# Shaping a minibinder against protein-L-isoaspartate O-methyltransferase

Protein-L-isoaspartate O-methyltransferase helps repair proteins carrying damaged aspartate residues. The target here was a bacterial version, and the site consisted mostly of loops, flanked by short stretches of helix and strand.

Target sequence: MDRFAENRENMVLRQLEGRGIRDGRILAAMRKVPRHRFVSQRLQDHAYRDMPLAIGHYQTISQPYVVALMCELLQLSETDTALEIGTGSGYAAAVLSQLCEKVITIERIPELTNKARSTLVEAEVPNVEVHCCDGSLGFPDQAPYDAILVSAGAPTTPDSLMQQLKPGGRLVIPVGTTQSRQDLLRIRRTSETSFETENLGGVAFVPLIGEMGWAN

Starting minibinder, 64 residues: MSLQDILEELTKIYFILRAQIIILMNSKDKDKEILKALKKEYSKVEKAVLKYYELIIEEEEENN

Structure prediction before any mutation:
């Protein structure tokens, strides 16, 4: 039993089950993924707390509940291919990897890209590909996707991401006109040309930087 | 104002500073003195967020 096992179990019981996450696959994934390996050594004692933590470059690893909720909203099946925009530490990609067949994850910051690759290897997560590029453009090379998760807030929903969904595919993305507060949207592609949007409430993610995001 | 209320307000400030720093770092017209000041405040607020989170944990343990 590693020294974080009790903290990880308490995270699942208190922060996930206690806040309404009932999906057994998600709870199992959250028990399996060693979140403490995705934070810096100096922050490991805080890894399972109900808070975001700094990971460098003014980026953070999201609260455990936020990761679990976004994964639940994607409605993943074991045969899905998922795209994540904003790899960050690689933690959400590792959680996604337990819920679907393949994860493609995009990070714009090279140092975070390299670290996430290393952490994912050390955590024995083999079905994740990490690419370093402008994630606001999605990743057309392997499109379309069953699910797209965006871990950064965009001023509007990028058309590129919507077009990279399969029919029936789901996009979960924070969208808002301020750089620090957004509404979490779920967008489902219902046909080649039709989309349905749900507003799932307020969140606070880092800004999505890129051609279809902020600071272009 | 409870410990939880203080933590919530500090967290809002933390998120605002984080966003401002990221946007300014990636903008064409970045002011280095403003960026330096924002980074300094960000560091202070981050420490405060961690401090109040620990105080809430300690309060909960004392009430059990």
């Amino acid at each position: 039993m590693d020294r974080f096992a009790e903290n990880r179990e308490n995270m699942v019981l208190r922060q996930l089950e206690g806040r309404g996450i009932r999906d057994g696959r998600i709870l199992a994934a959250m028990r399996k993924v060693p979140r403490h390996r995705f934070v810096s050594q100096r922050l490991q004692d805080h890894a399972y707390r109900d808070m975001p933590l700094a990971i460098g470059h003014y980026q953070t690893i999201s609260q455990p509940y936020v990761v679990a909720l976004m994964c639940e909203l994607l409605q993943l099946s074991e045969t899905d291919t998922a795209l994540e925009i904003g790899t960050g530490s690689g933690y959400a990609a590792a959680v996604l990897s337990q819920l679907c067949e393949k994860v493609i994850t995009i990070e714009r910051i090279p140092e975070l890209t390299n670290k996430a690759r290393s952490t994912l290897v050390e955590a024995e997560v083999p079905n994740v590909e990490v690419h370093c590029c402008d994630g606001s453009l999605g990743f057309p090379d392997q499109a379309p996707y069953d699910a797209i998760l965006v871990s950064a807030g965009a001023p509007t929903t990028p058309d590129s991401l919507m077009q990279q969904l399969k029919p029936g595919g789901r996009l979960v993305i924070p969208v808002g006109t301020t750089q620090s507060r957004q509404d979490l949207l779920r967008i489902r592609r219902t046909s080649e040309t039709s989309f349905e949007t749900e507003n799932l409430g307020g969140v606070a993610f880092v800004p999505l930087i890129g051609e279809m995001g902020w600071a272009n | 104002m409870s410990l939880q209320d203080i933590l919530e307000e500090l967290t809002k400030i933390y998120f605002i500073l984080r966003a401002q720093i990221i946007i300014l770092m990636n903008s064409k017209d970045k002011d280095k003195e403003i960026l330096k000041a924002l980074k300094k405040e960000y560091s202070k607020v981050e420490k405060a967020v961690l401090k109040y989170y620990e105080l809430i944990i300690e309060e909960e343990e004392e009430n059990n």

The binder's first helix lay against target residues including Tyr58, Thr60 and Pro207, while its second reached toward the target's His46 and Met51. All structures and binding outcomes here were computed, with nothing measured in the lab. Each mutant was made from, and compared with, the best design so far, called the parent.

## The center, around the target's Thr60

With Arg18Met, predicted binding came out stronger than for the starting design. The arginine had hydrogen-bonded to the target's Thr60 and Ala204 backbone, whereas methionine nestled against Ala54, Tyr58 and Thr60. A flexible, nonpolar chain may suit this patch better than a charge that is costly to bury. This mutant became the parent.

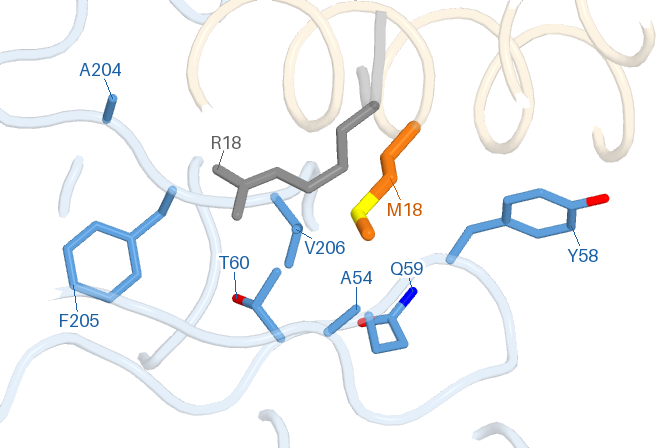
Arg18Met, with the old side chain gray, the new one orange, and target residues including Ala54, Tyr58 and Thr60 blue. In every panel, a dashed line is a polar contact in that particular model; the text counts only contacts that most of the models share.

## Along both helices and the connecting loop

For predicted binding, Asn26Asp/Ile57Val was highly detrimental. Asp26 still touched the target's Ile209, but the shorter Val57 only grazed the target's His46, where isoleucine had packed. Either a charge beside a nonpolar residue or the looser packing could have been responsible.

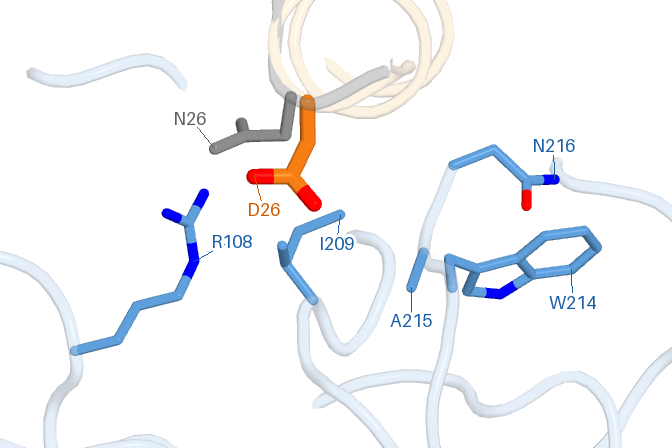
Asn26Asp near the target's Arg108, Ile209 and Trp214.

Phe15Leu/Ala19Leu/Leu50Phe seemed to diminish modelled affinity sharply. Leu15 hardly reached the target's Pro52 and Thr60, on which the ring had rested. Leu19 stayed against the target's Gln179 and Pro207, and Phe50 added the target's Leu43, but binder Ile23 lost its hold on Pro207 and Trp214. Poorer seating of the first helix was a plausible cause.

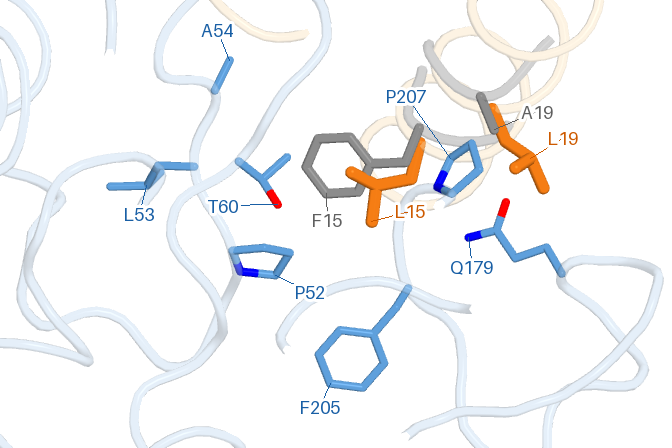
Phe15Leu and Ala19Leu among the target's Pro52, Thr60, Gln179 and Pro207.

With Asn26Trp/Ser27Trp/Ile57Tyr, computed binding was weaker than the parent's. Trp26 spread across the target's C-terminal loop and hydrogen-bonded to its Trp214 backbone, Trp27 made little contact, and residue 57 traded the target's His46 for Asp45. Broader contact at one position did not guarantee a better design.

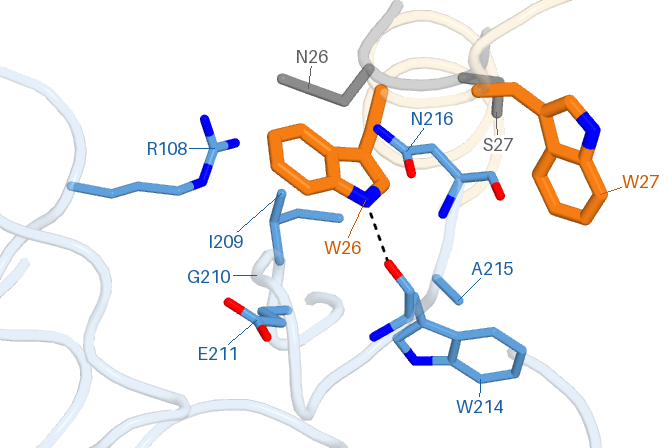
Asn26Trp and Ser27Trp beside the target's Ile209, Trp214, Ala215 and Asn216.

Ile22Leu/Ser27Leu was neutral for predicted binding. Leu22 kept the target's Tyr58 and Pro207 and added Ile209, while Leu27 settled against the target's Ala215. These nonpolar contacts brought no clear gain, so the parent still carried only Arg18Met.

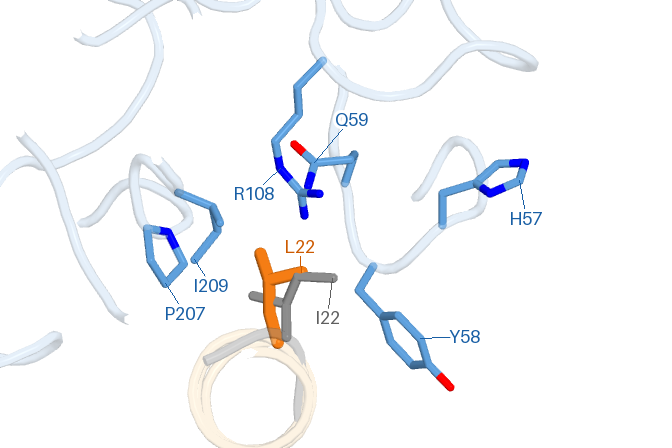
Ile22Leu among the target's Tyr58, Pro207 and Ile209.

## The target helix from Arg42 to His46

Leu50Phe alone seemed to enhance predicted affinity and was kept. Leucine had touched the target's Arg42, and the larger ring also reached Leu43, probably covering more nonpolar surface. This suggested that the earlier triple mutant containing it had suffered from its changes at binder positions 15 or 19.

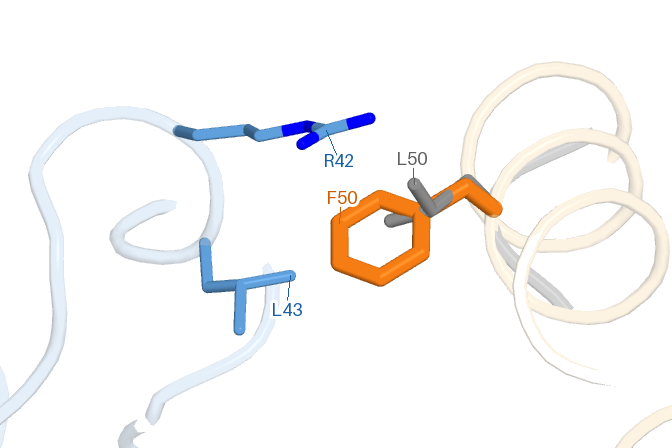
Leu50Phe beside the target's Arg42 and Leu43.

With Tyr53Leu/Ile57Gln, modelled binding came out stronger, and both mutations were carried forward. Binder Tyr53 had contacted the target's Leu43, His46 and Leu53, whereas its replacement lay against His46 and Met51. Gln57 kept the contact with the target's His46 and offered it a polar partner, though either mutation could explain the gain.

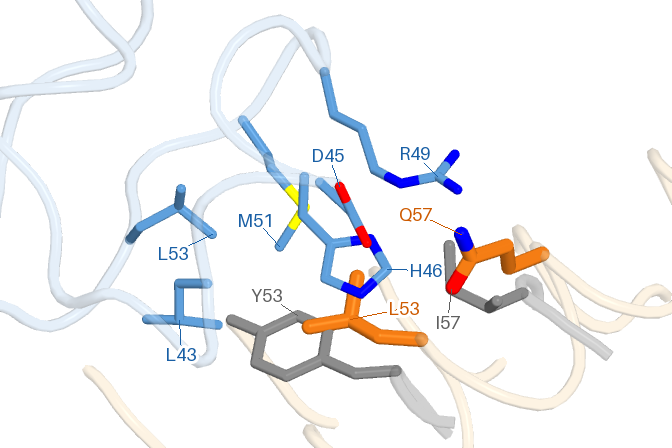
Tyr53Leu and Ile57Gln near the target's Leu43, His46 and Met51.

## Around the target's Tyr58 and Pro207

Tyr14Met/Ile22Leu/Ile23Val was beneficial for predicted binding and became the parent. Met14 stayed on the target's Ala54, Leu22 added the target's Val206, and Val23 touched the target's Gln179 and Trp214 as well as Pro207. The helix may have seated more snugly, but no single mutation could be credited.

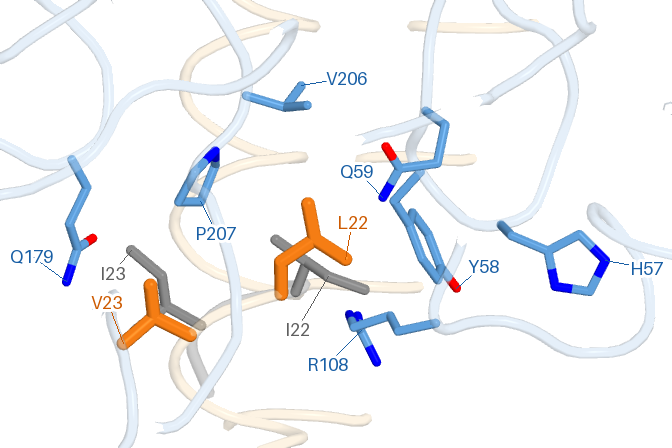
Ile22Leu and Ile23Val among the target's Tyr58, Gln179, Val206 and Pro207.

Ile21Gln appeared to reduce computed affinity greatly. Glutamine still met the target's Tyr58, but binder Met14 and Met18 both lost the target's Ala54, and Met18 also left Thr60. An amide was probably a poor substitute for hydrocarbon against the aromatic ring, with effects spreading along the helix.

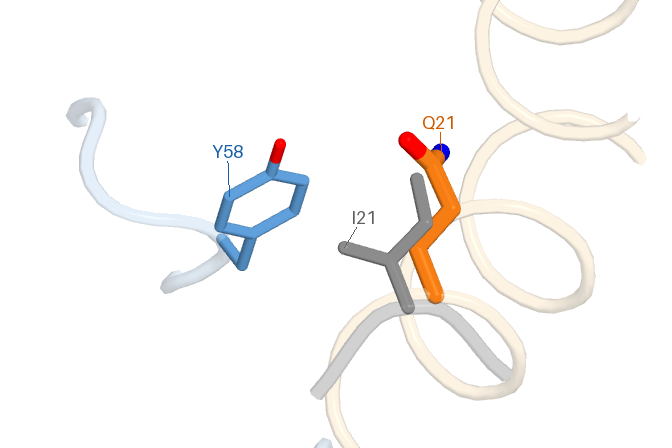
Ile21Gln beside the target's Tyr58.

With Ala19Phe, predicted binding was about equal to the parent's, and alanine stayed. The ring reached the target's Thr178 and Trp214, but binder Leu22 and Val23 gave up contacts, perhaps cancelling the benefit. This tolerance of bulk made Phe15Leu the likelier cause of the earlier loss, although it was never tested alone.

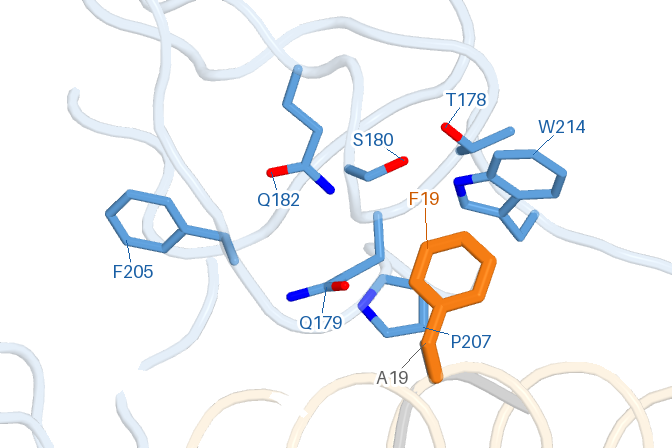
Ala19Phe among the target's Thr178, Gln179, Pro207 and Trp214.

Met18Leu/Lys39Ile was severely detrimental to modelled binding. In the parent, both residues had touched the target's Tyr58, with Met18 also spanning Ala54, Thr60 and Val206. Branched leucine might fit there less readily, but the mutant could not be placed reliably, leaving no contacts to explain the result.

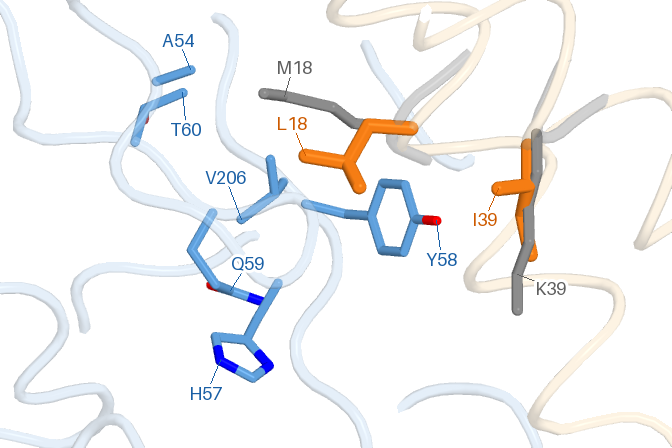
Met18Leu and Lys39Ile laid onto the parent's pose, near the target's Ala54, Tyr58, Thr60 and Val206.

## Beside the target's His46 and Met51

Leu53Tyr, restoring the binder's original residue, seemed to diminish predicted affinity. Tyrosine retained the target's His46 and Met51 and added its Leu43 and Leu53, yet binder Met14, Met18 and Leu22 each lost some packing. The bulkier ring may have shifted the first helix, and leucine was retained.

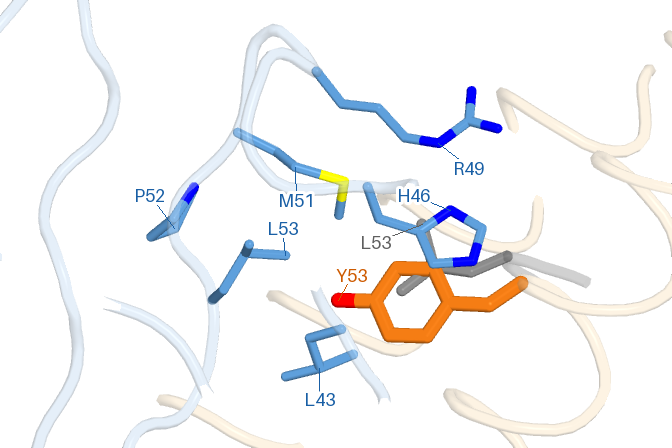
Binder Leu53Tyr among the target's Leu43, His46, Met51 and Leu53.

## The rim of the interface

With Lys28Gln, computed binding came out level with the parent's. The lysine, in the binder's loop, had only brushed the target's Asn216, and glutamine made no lasting contact, so there was apparently little to lose.

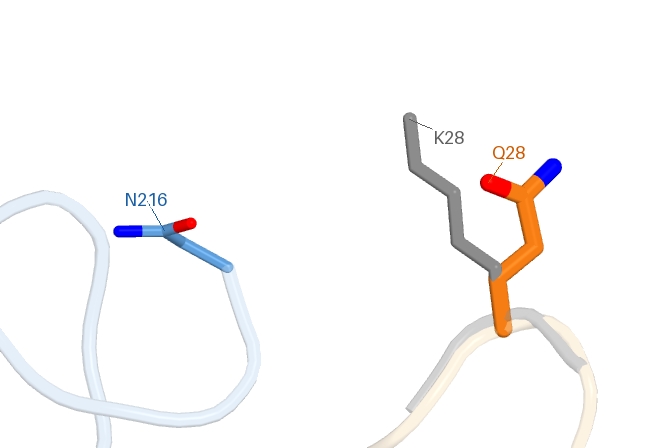
Lys28Gln near the target's Asn216.

Ile16Lys was neutral for predicted binding. Both side chains merely skimmed the target's Ser180, presumably leaving the new charge in water. Neither this mutation nor Lys28Gln was kept.

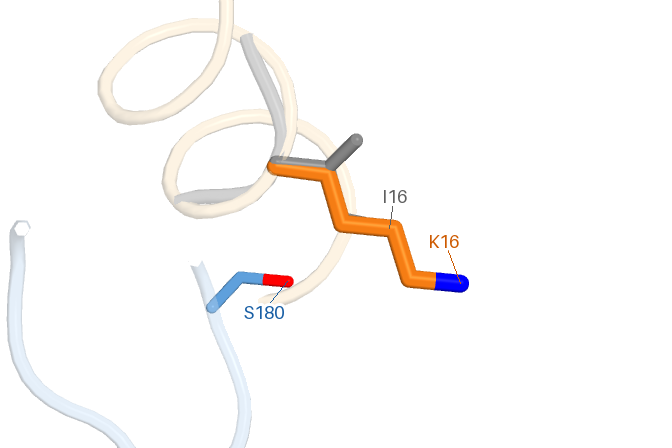
Ile16Lys near the target's Ser180.

Glu46Val appeared to cut modelled affinity steeply. Glutamate had only grazed the target's Arg42 and Ala54, but valine lay against Ser180 and Ala204, with the binder in a different pose. Replacing a charge with a nonpolar group may have encouraged this other arrangement.

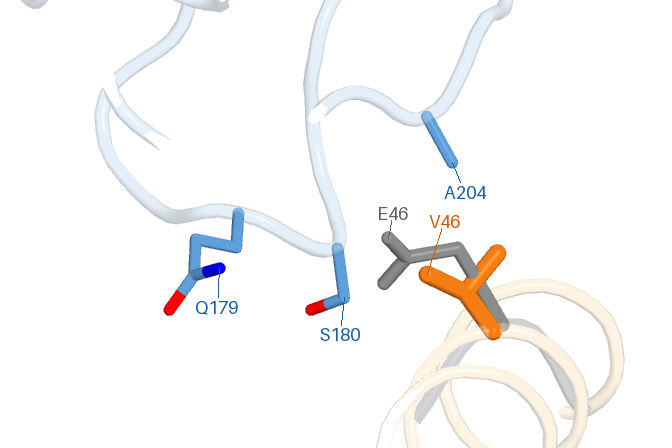
Glu46Val with the parent laid onto the new pose, near the target's Gln179, Ser180 and Ala204.

## What the target wants from a binder

The best design carried Tyr14Met/Arg18Met/Ile22Leu/Ile23Val/Leu50Phe/Tyr53Leu/Ile57Gln. Its predicted binding was far stronger than the starting design's, and its interface was modelled with confidence.

Final sequence: MSLQDILEELTKIMFILMAQILVLMNSKDKDKEILKALKKEYSKVEKAVFKYLELIQEEEEENN

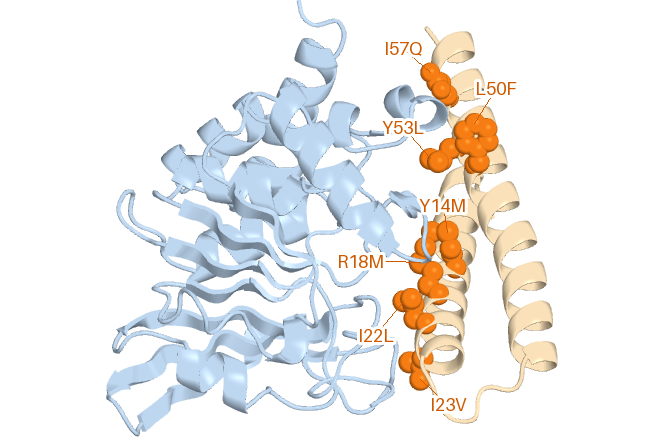
The final complex, with the target pale blue, the binder pale orange and side chains that differ from the start as orange spheres.

The predictions favored a nonpolar face on the binder's first helix: Phe15 over the target's Pro52, flexible Met18 between the target's Ala54, Tyr58 and Thr60, and Ile21 against that same tyrosine. Met14, Leu22 and Val23, favored as a group, extended this face from the target's Ala54 to its Pro207 loop.

On the second helix, they favored aromatic Phe50 against the target's Arg42 and Leu43, and leucine over tyrosine at binder position 53. Polar residues completed that end, with binder Glu54 and Gln57 hydrogen-bonding to the target's His46 and binder Glu60 forming a salt bridge with the target's Arg49.

Binder positions 16, 19 and 28 tolerated the substitutions tried. The predictions argued against arginine at 18, glutamine at 21 and valine in place of Glu46, and, less directly, against shrinking Phe15. Extra bulk was not favored when its new contacts came at the expense of the central packing.